Researcher: The target is the hydrogenase accessory protein HypB from Bacillota: MEIKVLHQIMDWNEDVSQEVRETLAGHKICMVNVMGSPGAGKTSMITALIGALKDRFRIGVIEGDIAGKIDAERIADLGIPTVQLNTDGACHIEAMSIRAILPELPLDSLDLIFVENIGNLVCPAEFRIGESLRITLLSIPEGDDKVEKYPLMFTDTDCLVLNKYDMLPYFDFDAERVVANYHTVNPGAPFFHVNSRDGEGVGELAEFIAGKISAAFGEDAALTGDATAAGETAPAEEAAPADDRS

The starting minibinder is: SLRRLLVEQRAEAIASFLARHPEPLAPYGEDAPRATPSARFEGDTATIELRDADGRVVFRFEIEDAR

This is the structural model for those sequences.
Amino acid sequence: MEIKVLHQIMDWNEDVSQEVRETLAGHKICMVNVMGSPGAGKTSMITALIGALKDRFRIGVIEGDIAGKIDAERIADLGIPTVQLNTDGACHIEAMSIRAILPELPLDSLDLIFVENIGNLVCPAEFRIGESLRITLLSIPEGDDKVEKYPLMFTDTDCLVLNKYDMLPYFDFDAERVVANYHTVNPGAPFFHVNSRDGEGVGELAEFIAGKISAAFGEDAALTGDATAAGETAPAEEAAPADDRS
Amino acid sequence: SLRRLLVEQRAEAIASFLARHPEPLAPYGEDAPRATPSARFEGDTATIELRDADGRVVFRFEIEDAR
Repeated sequence: MEIKVLHQIMDWNEDVSQEVRETLAGHKICMVNVMGSPGAGKTSMITALIGALKDRFRIGVIEGDIAGKIDAERIADLGIPTVQLNTDGACHIEAMSIRAILPELPLDSLDLIFVENIGNLVCPAEFRIGESLRITLLSIPEGDDKVEKYPLMFTDTDCLVLNKYDMLPYFDFDAERVVANYHTVNPGAPFFHVNSRDGEGVGELAEFIAGKISAAFGEDAALTGDATAAGETAPAEEAAPADDRS
Repeated sequence: SLRRLLVEQRAEAIASFLARHPEPLAPYGEDAPRATPSARFEGDTATIELRDADGRVVFRFEIEDAR
């Protein structure tokens, strides 16, 4: 009886999410859902990824309601097609909202869309929005207890990004424990370290995304044939040495 | 436990979703989509309760874990 209700709720959202996914597939567009708390650095991460990928892919951006006007203007100043999505107080972006806003983007001129989701560590995880790829950001200053406290955000993400990683020496952050907890809820899933100041690690994350585009649409979707890119061999080994701070 | 946290967080997300999108509740009577959803927790079980303006539960259902 009660299982029926839950299935109906999930089917209602999944039907719309599937429609979005089919629209994007028809245009050969990869949509990346960037999730994380308000302090995770989603806007700066998207900006850095645009810088790494814009010569290879035609990029668009969907900014969630809580992206400030200044943040949206900075992305628009890069010449990137950008739309703002008002969630009307919701704690996440919904598939119905994505479906409604997609026609405002020049879909025939895009290969890759970044979605900056609402800054929240719970709601965005439950509902798919038709994305091809999920990225969960966690910054060093936020602390090392987030996987333990908010496991739902990490169970079904395609990768974890430890952002502002260059701040590790200045914080009591056990990166080895974070990765171990992440792999408890998402076994074998990739993770990346990204420095906020010099952008080290952005290139590896960009290649992971490019590899997913190539796997989905073949080499015609990528400017260069790095189809053999080993995104799954991302700097997971490098994450382990970062655990020695104290 | 990990299972408990996953169920609780899923329930919180679903309650928040239904507060804005009551349409999936329509088959369960006209009172359900007009009620206020909230998550309740007992042990490793989470329940969504739909309450009317008088605070009475007009409908409820359990949440399965995330996996």

Modeller: All structures and binding outcomes here are computed predictions, not experimental measurements.

Researcher: The first step is L to N at position 18, in the binder's first helix. What happens?

Modeller: It is predicted to impair binding. Binder L18 rests against target I9, whereas the asparagine variant cannot be placed reliably on the target. A polar amide is probably a poor partner for that hydrocarbon side chain. The starting design remains the running best.

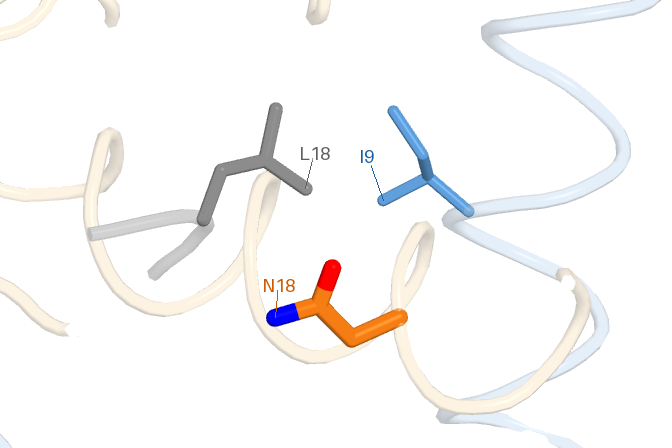
L to N at position 18 near target I9, overlaid on the earlier pose, with the old side chain gray, the new one orange and target residues blue. These views use one predicted model apiece and draw its polar contacts as dashes; the description keeps to bonds found in a majority of the models.

Researcher: What about I to V at position 14, in the same helix?

Modeller: Predicted affinity is about the same, so I14 stays. The isoleucine lies against target E126, while the shorter valine only grazes target L6, I9, M10 and F127. Binder I63 gains a contact with target L6, which may offset the lost packing.

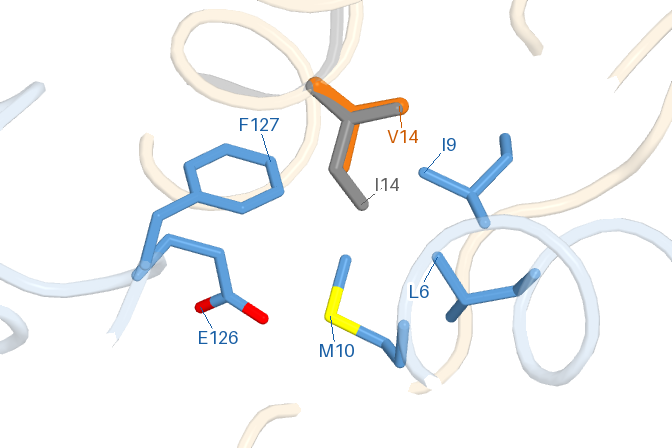
I to V at position 14, with target L6, I9, M10, E126 and F127.

Researcher: And F to L at position 17, one turn along?

Modeller: This mutation is expected to reduce affinity and is dropped. Binder F17 sits among target I9, W12, N13, M96 and F127, and with leucine no dependable binding arrangement emerges. Since leucine is also hydrophobic, the site seems to need the size or flat face of the ring, which suits aromatic neighbours.

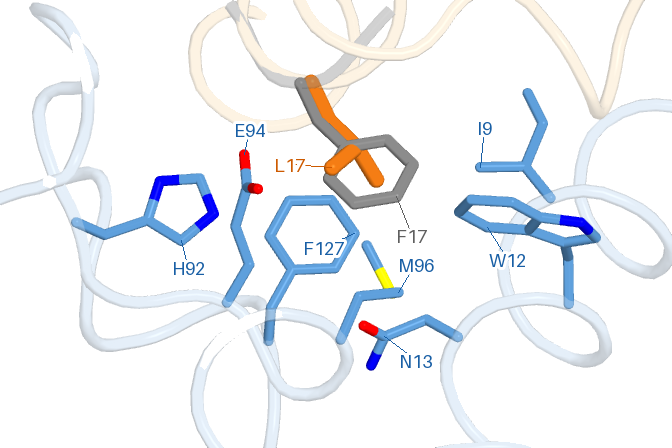
F to L at position 17, overlaid on the earlier pose, with target residues including I9, W12, M96 and F127.

Researcher: Suppose the first helix takes L to M at position 5, A to K at position 13 and L to M at position 18.

Modeller: Together they are predicted to impair binding, and none is kept. In the running best, binder L5 meets target P151, A13 meets target E126, and L18 meets target I9. The variant's placement is uncertain. Lysine could in principle pair with the glutamate, but it needs far more room than alanine, and its effect cannot be separated from those of the methionines.

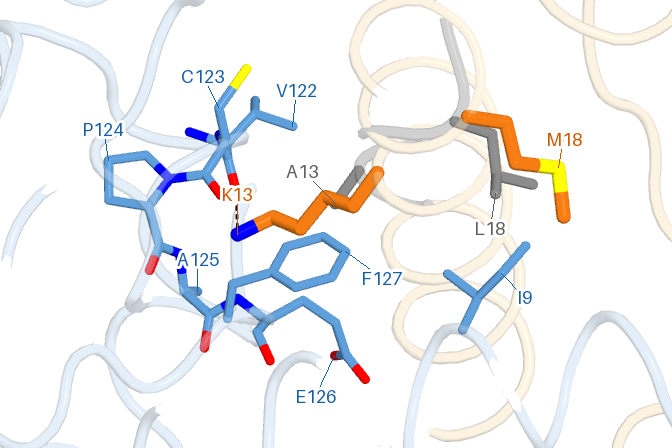
A to K at position 13 and L to M at position 18, with target I9 and V122 through F127.

Researcher: How does L to M at position 2, near the start of that helix, fare?

Modeller: Binding is predicted to be essentially unchanged, so L2 stays. Methionine keeps the leucine's contacts with target P151 and V185 and also reaches target E148 and T184, while binder F17 loses target M96. Touching more residues need not make a better design.

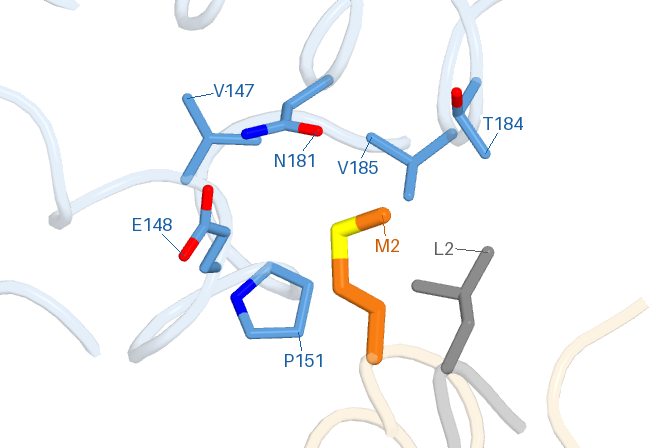
L to M at position 2, with target residues including E148, P151, T184 and V185.

Researcher: What does S to A at position 16 do, also in the first helix?

Modeller: It is predicted to improve binding, and this variant becomes the running best. Both side chains only brush target C91, and binder F17 loses its contact with target M96, so the contacts do not explain the gain. Alanine favors helices more than serine does and may steady this one.

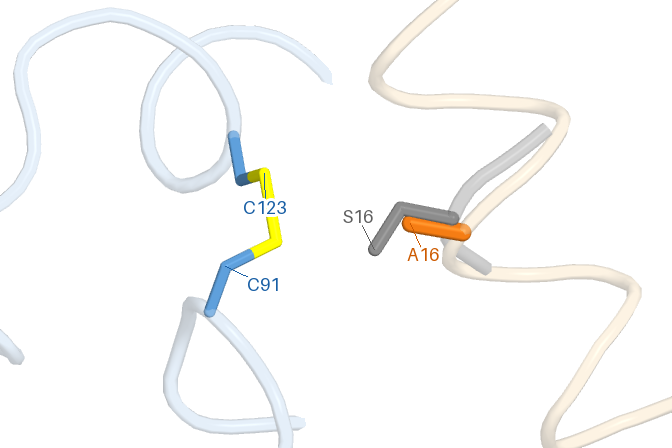
S to A at position 16, with target C91 and C123.

Researcher: Next come E to M at position 62, in the third strand, and A to P at position 66, in the loop beyond it.

Modeller: The pair is expected to enhance affinity, and both join A16 in the running best. Binder E62 sits at the fringe of target E2, a like charge, whereas the neutral methionine settles against it. Binder A66 has no lasting contact, and proline just skims target L152. Elsewhere, binder I14 gains target M10, binder L25 and Y28 gain target I9, and binder F61 loses target E2. Relief of charge repulsion is plausible, as is a stiffer tail, but neither mutation is tested alone.

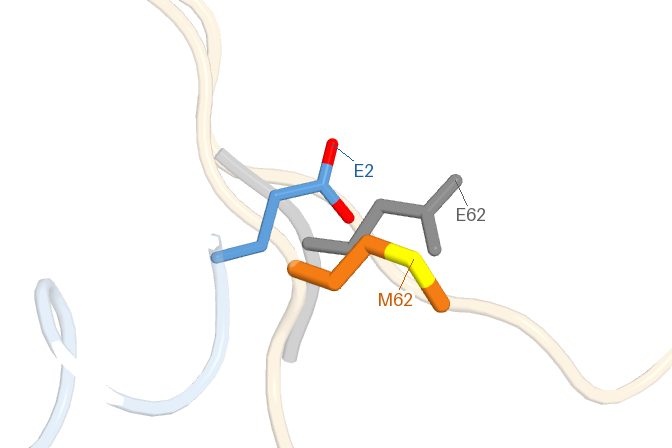
E to M at position 62, with target E2.

Researcher: What of F to V at position 41 in the first strand, T to S at position 47 in the second, and I to V at position 63 in a loop?

Modeller: This set is predicted to improve binding, and all three carry into the running best. Binder positions 41 and 47 make no persistent contact with the target before or after, and V63 touches target L6 more lightly than I63 does. The contacts offer no clear reason for the gain.

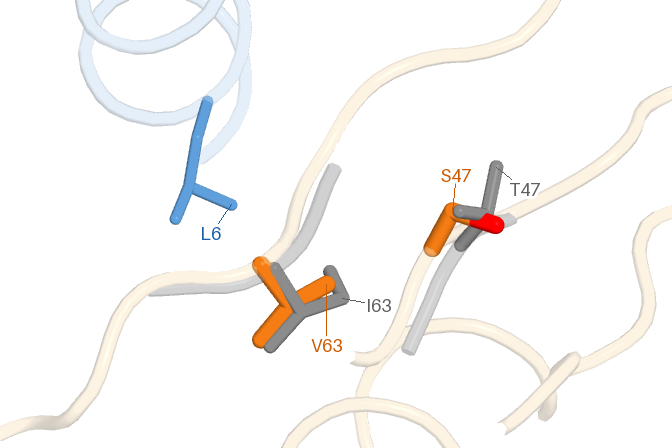
I to V at position 63 and T to S at position 47, with target L6.

Researcher: Now R to K at position 10, in the first helix, with E to Q at position 23, in the second?

Modeller: They are expected to reduce affinity sharply and are discarded. Binder R10 forms a salt bridge with target E126 and lies against target L152, while binder E23 rests on target W12. In the variant the binder shifts: K10 meets target P187, and Q23 hydrogen bonds to the backbone of target L152. Binder F17, L18 and R20 lose their contacts with target W12, I9 and D88, respectively. Keeping a positive charge at position 10 does not preserve the arrangement here, though either mutation could be responsible.

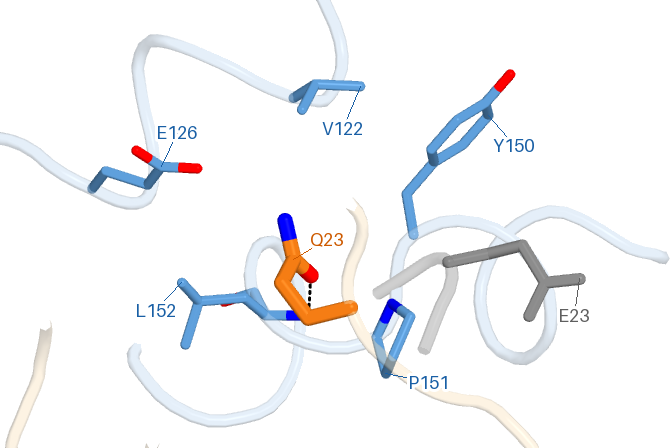
E to Q at position 23, with the old binder overlaid on the new pose near target V122, E126 and Y150 through L152.

Researcher: And R to N at position 10 with R to M at position 20, both in the first helix?

Modeller: That combination is predicted to impair binding severely, so both arginines stay. Binder R20 forms a salt bridge with target E94, touches target A90 and hydrogen bonds to the backbone of target T87 and D88. The variant has no trustworthy placement. Neutral side chains can supply neither this salt bridge nor the one to target E126, which probably matters, though the share of each is unknown.

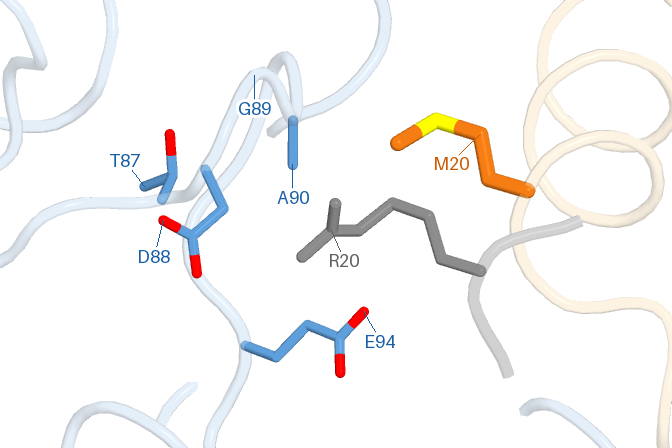
R to M at position 20, with target T87 through A90 and E94.

Researcher: What if Q to A at position 9 accompanies R to K at position 10?

Modeller: A large drop in affinity is expected, and the running best stands. Binder Q9 fits against target V122, Y150 and L152 and hydrogen bonds to the backbone of target K149 and L152. An alanine side chain cannot make those bonds, and lysine lacks arginine's broad hydrogen bonding tip. Either could contribute, but the variant yields no reliable complex to inspect.

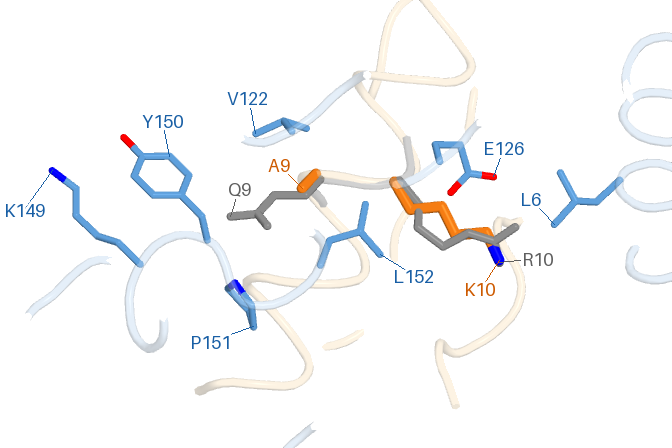
Q to A at position 9 and R to K at position 10, overlaid on the earlier pose, with target residues including E126, K149 and L152.

Researcher: How about P to V at position 24, in the second helix, and Y to M at position 28, in the following loop?

Modeller: These are predicted to impair binding and are left behind. Binder P24 touches target I9 and W12, but valine keeps only W12. Binder Y28 lies against target V5 and I9 and hydrogen bonds to target Q8, whereas methionine meets target K4 instead. Binder H21 and E23 also lose target W12, and binder F59 loses target V5, suggesting a looser fit along this target helix.

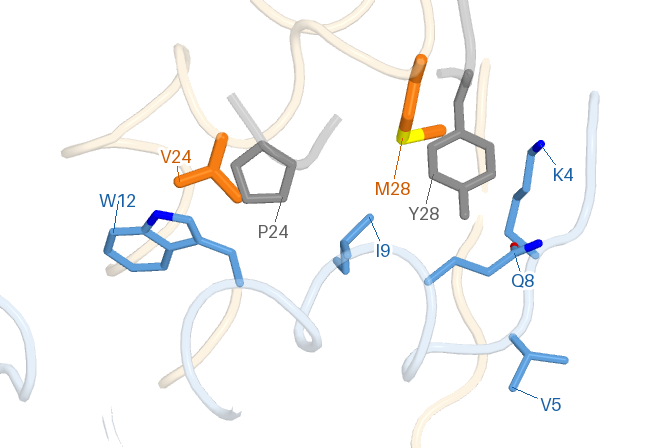
P to V at position 24 and Y to M at position 28, with target K4, V5, Q8, I9 and W12.

Researcher: Take L to V at position 6 and Q to S at position 9, plus F to M at position 61 in the third strand.

Modeller: The trio is expected to reduce affinity greatly and is not adopted. Binder L6 normally contacts target P151 and L152, and binder F61 covers target V5, L6 and I9. Where the variant would sit is unclear. Serine may be too short for the glutamine's bonds to the target backbone, and the other mutations may thin the hydrophobic packing.

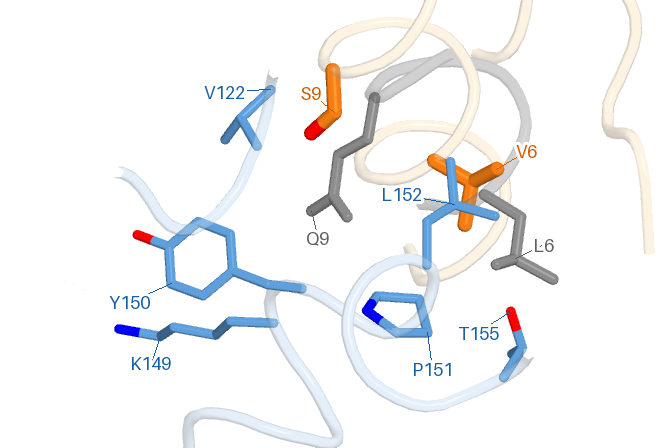
Q to S at position 9 and L to V at position 6, with target V122, K149 through L152 and T155.

Researcher: What does Q to L at position 9 do by itself?

Modeller: It is predicted to impair binding severely, so Q9 stays. No convincing bound arrangement is found. Leucine has roughly comparable bulk but no amide to bond with the backbone of target K149 and L152. This suggests that the polar tip matters, consistent with the alanine and serine variants.

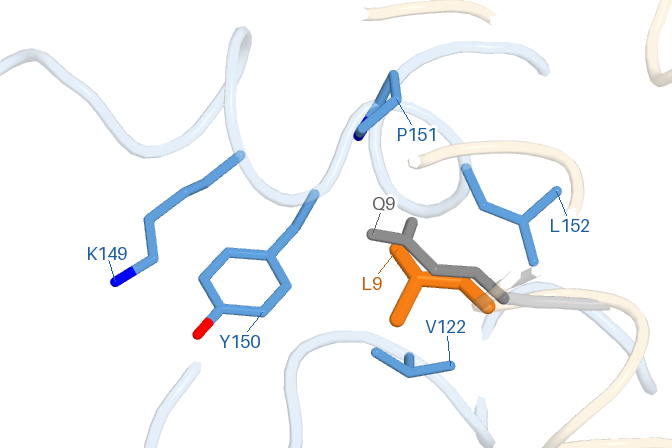
Q to L at position 9, overlaid on the earlier pose, with target V122 and K149 through L152.

Researcher: And F to E at position 17?

Modeller: Expected affinity falls steeply, and F17 is retained. In the running best its ring lies against target W12 and F127. Glutamate keeps F127 and hydrogen bonds to target H92, but loses W12 and brings a negative charge close to target E94. Contacts also rearrange elsewhere, with binder P24 losing target I9 and binder Y28 trading target V5 for K4. As with leucine, losing the ring probably hurts, and repulsion may add to the cost.

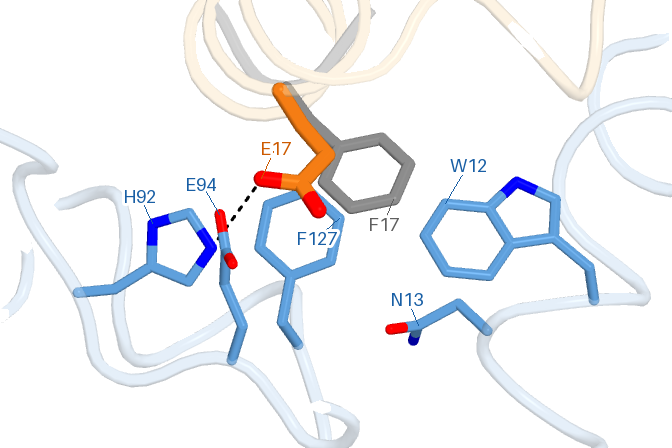
F to E at position 17, with target W12, N13, H92, E94 and F127.

Researcher: What about L to I at position 25, in the second helix, and E to V at position 64, in the terminal loop?

Modeller: They are predicted to impair binding greatly, and neither is kept. Binder position 25 touches target I9 either way. Binder E64 hydrogen bonds to target H7, while valine merely brushes target I3 and L6. Target I9 gains binder I14 and F17 but loses Y28, and binder F61 loses target L6. The missing hydrogen bond may matter, as may isoleucine's branching close to the helix backbone.

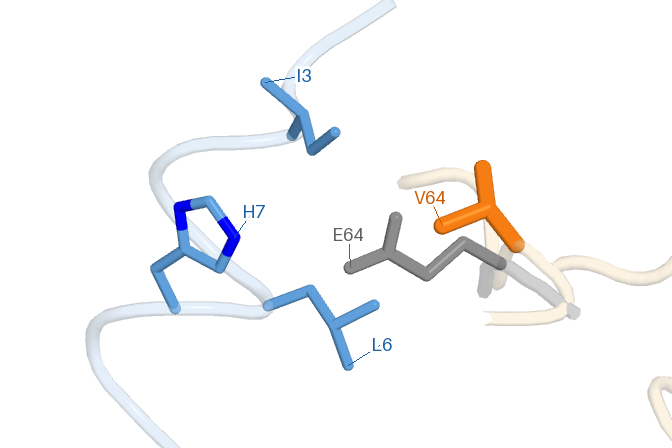
E to V at position 64, with target I3, L6 and H7.

Researcher: Which design is best overall?

Modeller: The one carrying A16, V41, S47, M62, V63 and P66. It is predicted to bind far better than the start, with a confidently modelled interface: SLRRLLVEQRAEAIAAFLARHPEPLAPYGEDAPRATPSARVEGDTASIELRDADGRVVFRFMVEDPR

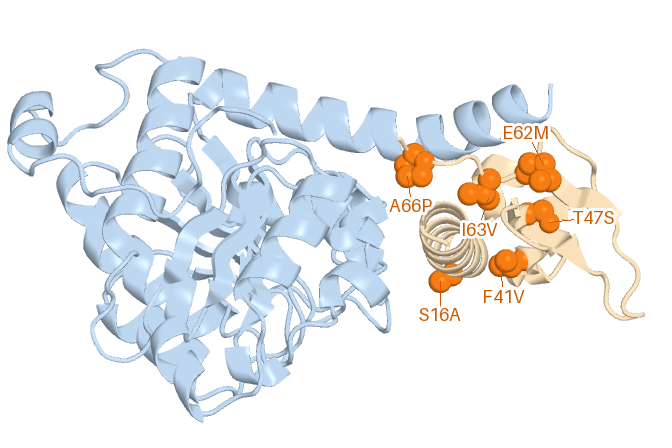
The whole final complex, with the target pale blue, the binder pale orange and side chains that differ from the start as orange spheres.

Researcher: So what does this target want from a binder?

Modeller: The predictions most clearly favor three residues on the binder's first helix: glutamine at 9 to bond with the target backbone, an aromatic ring at 17 against target W12 and F127, and a hydrophobic leucine at 18 against target I9. Alanine is preferred to serine at 16, while positions 2 and 14 tolerate the conservative mutations tried.

With less certainty, because the mutations come in groups, they favor binder arginines at 10 and 20 facing target E126 and E94, binder P24, Y28 and F61 along the target's first helix, a neutral residue at 62 beside target E2, and a hydrogen bonding residue at 64 for target H7. They argue against removing the amide at 9, making 18 polar, or replacing the ring at 17, especially with a negative charge next to target E94.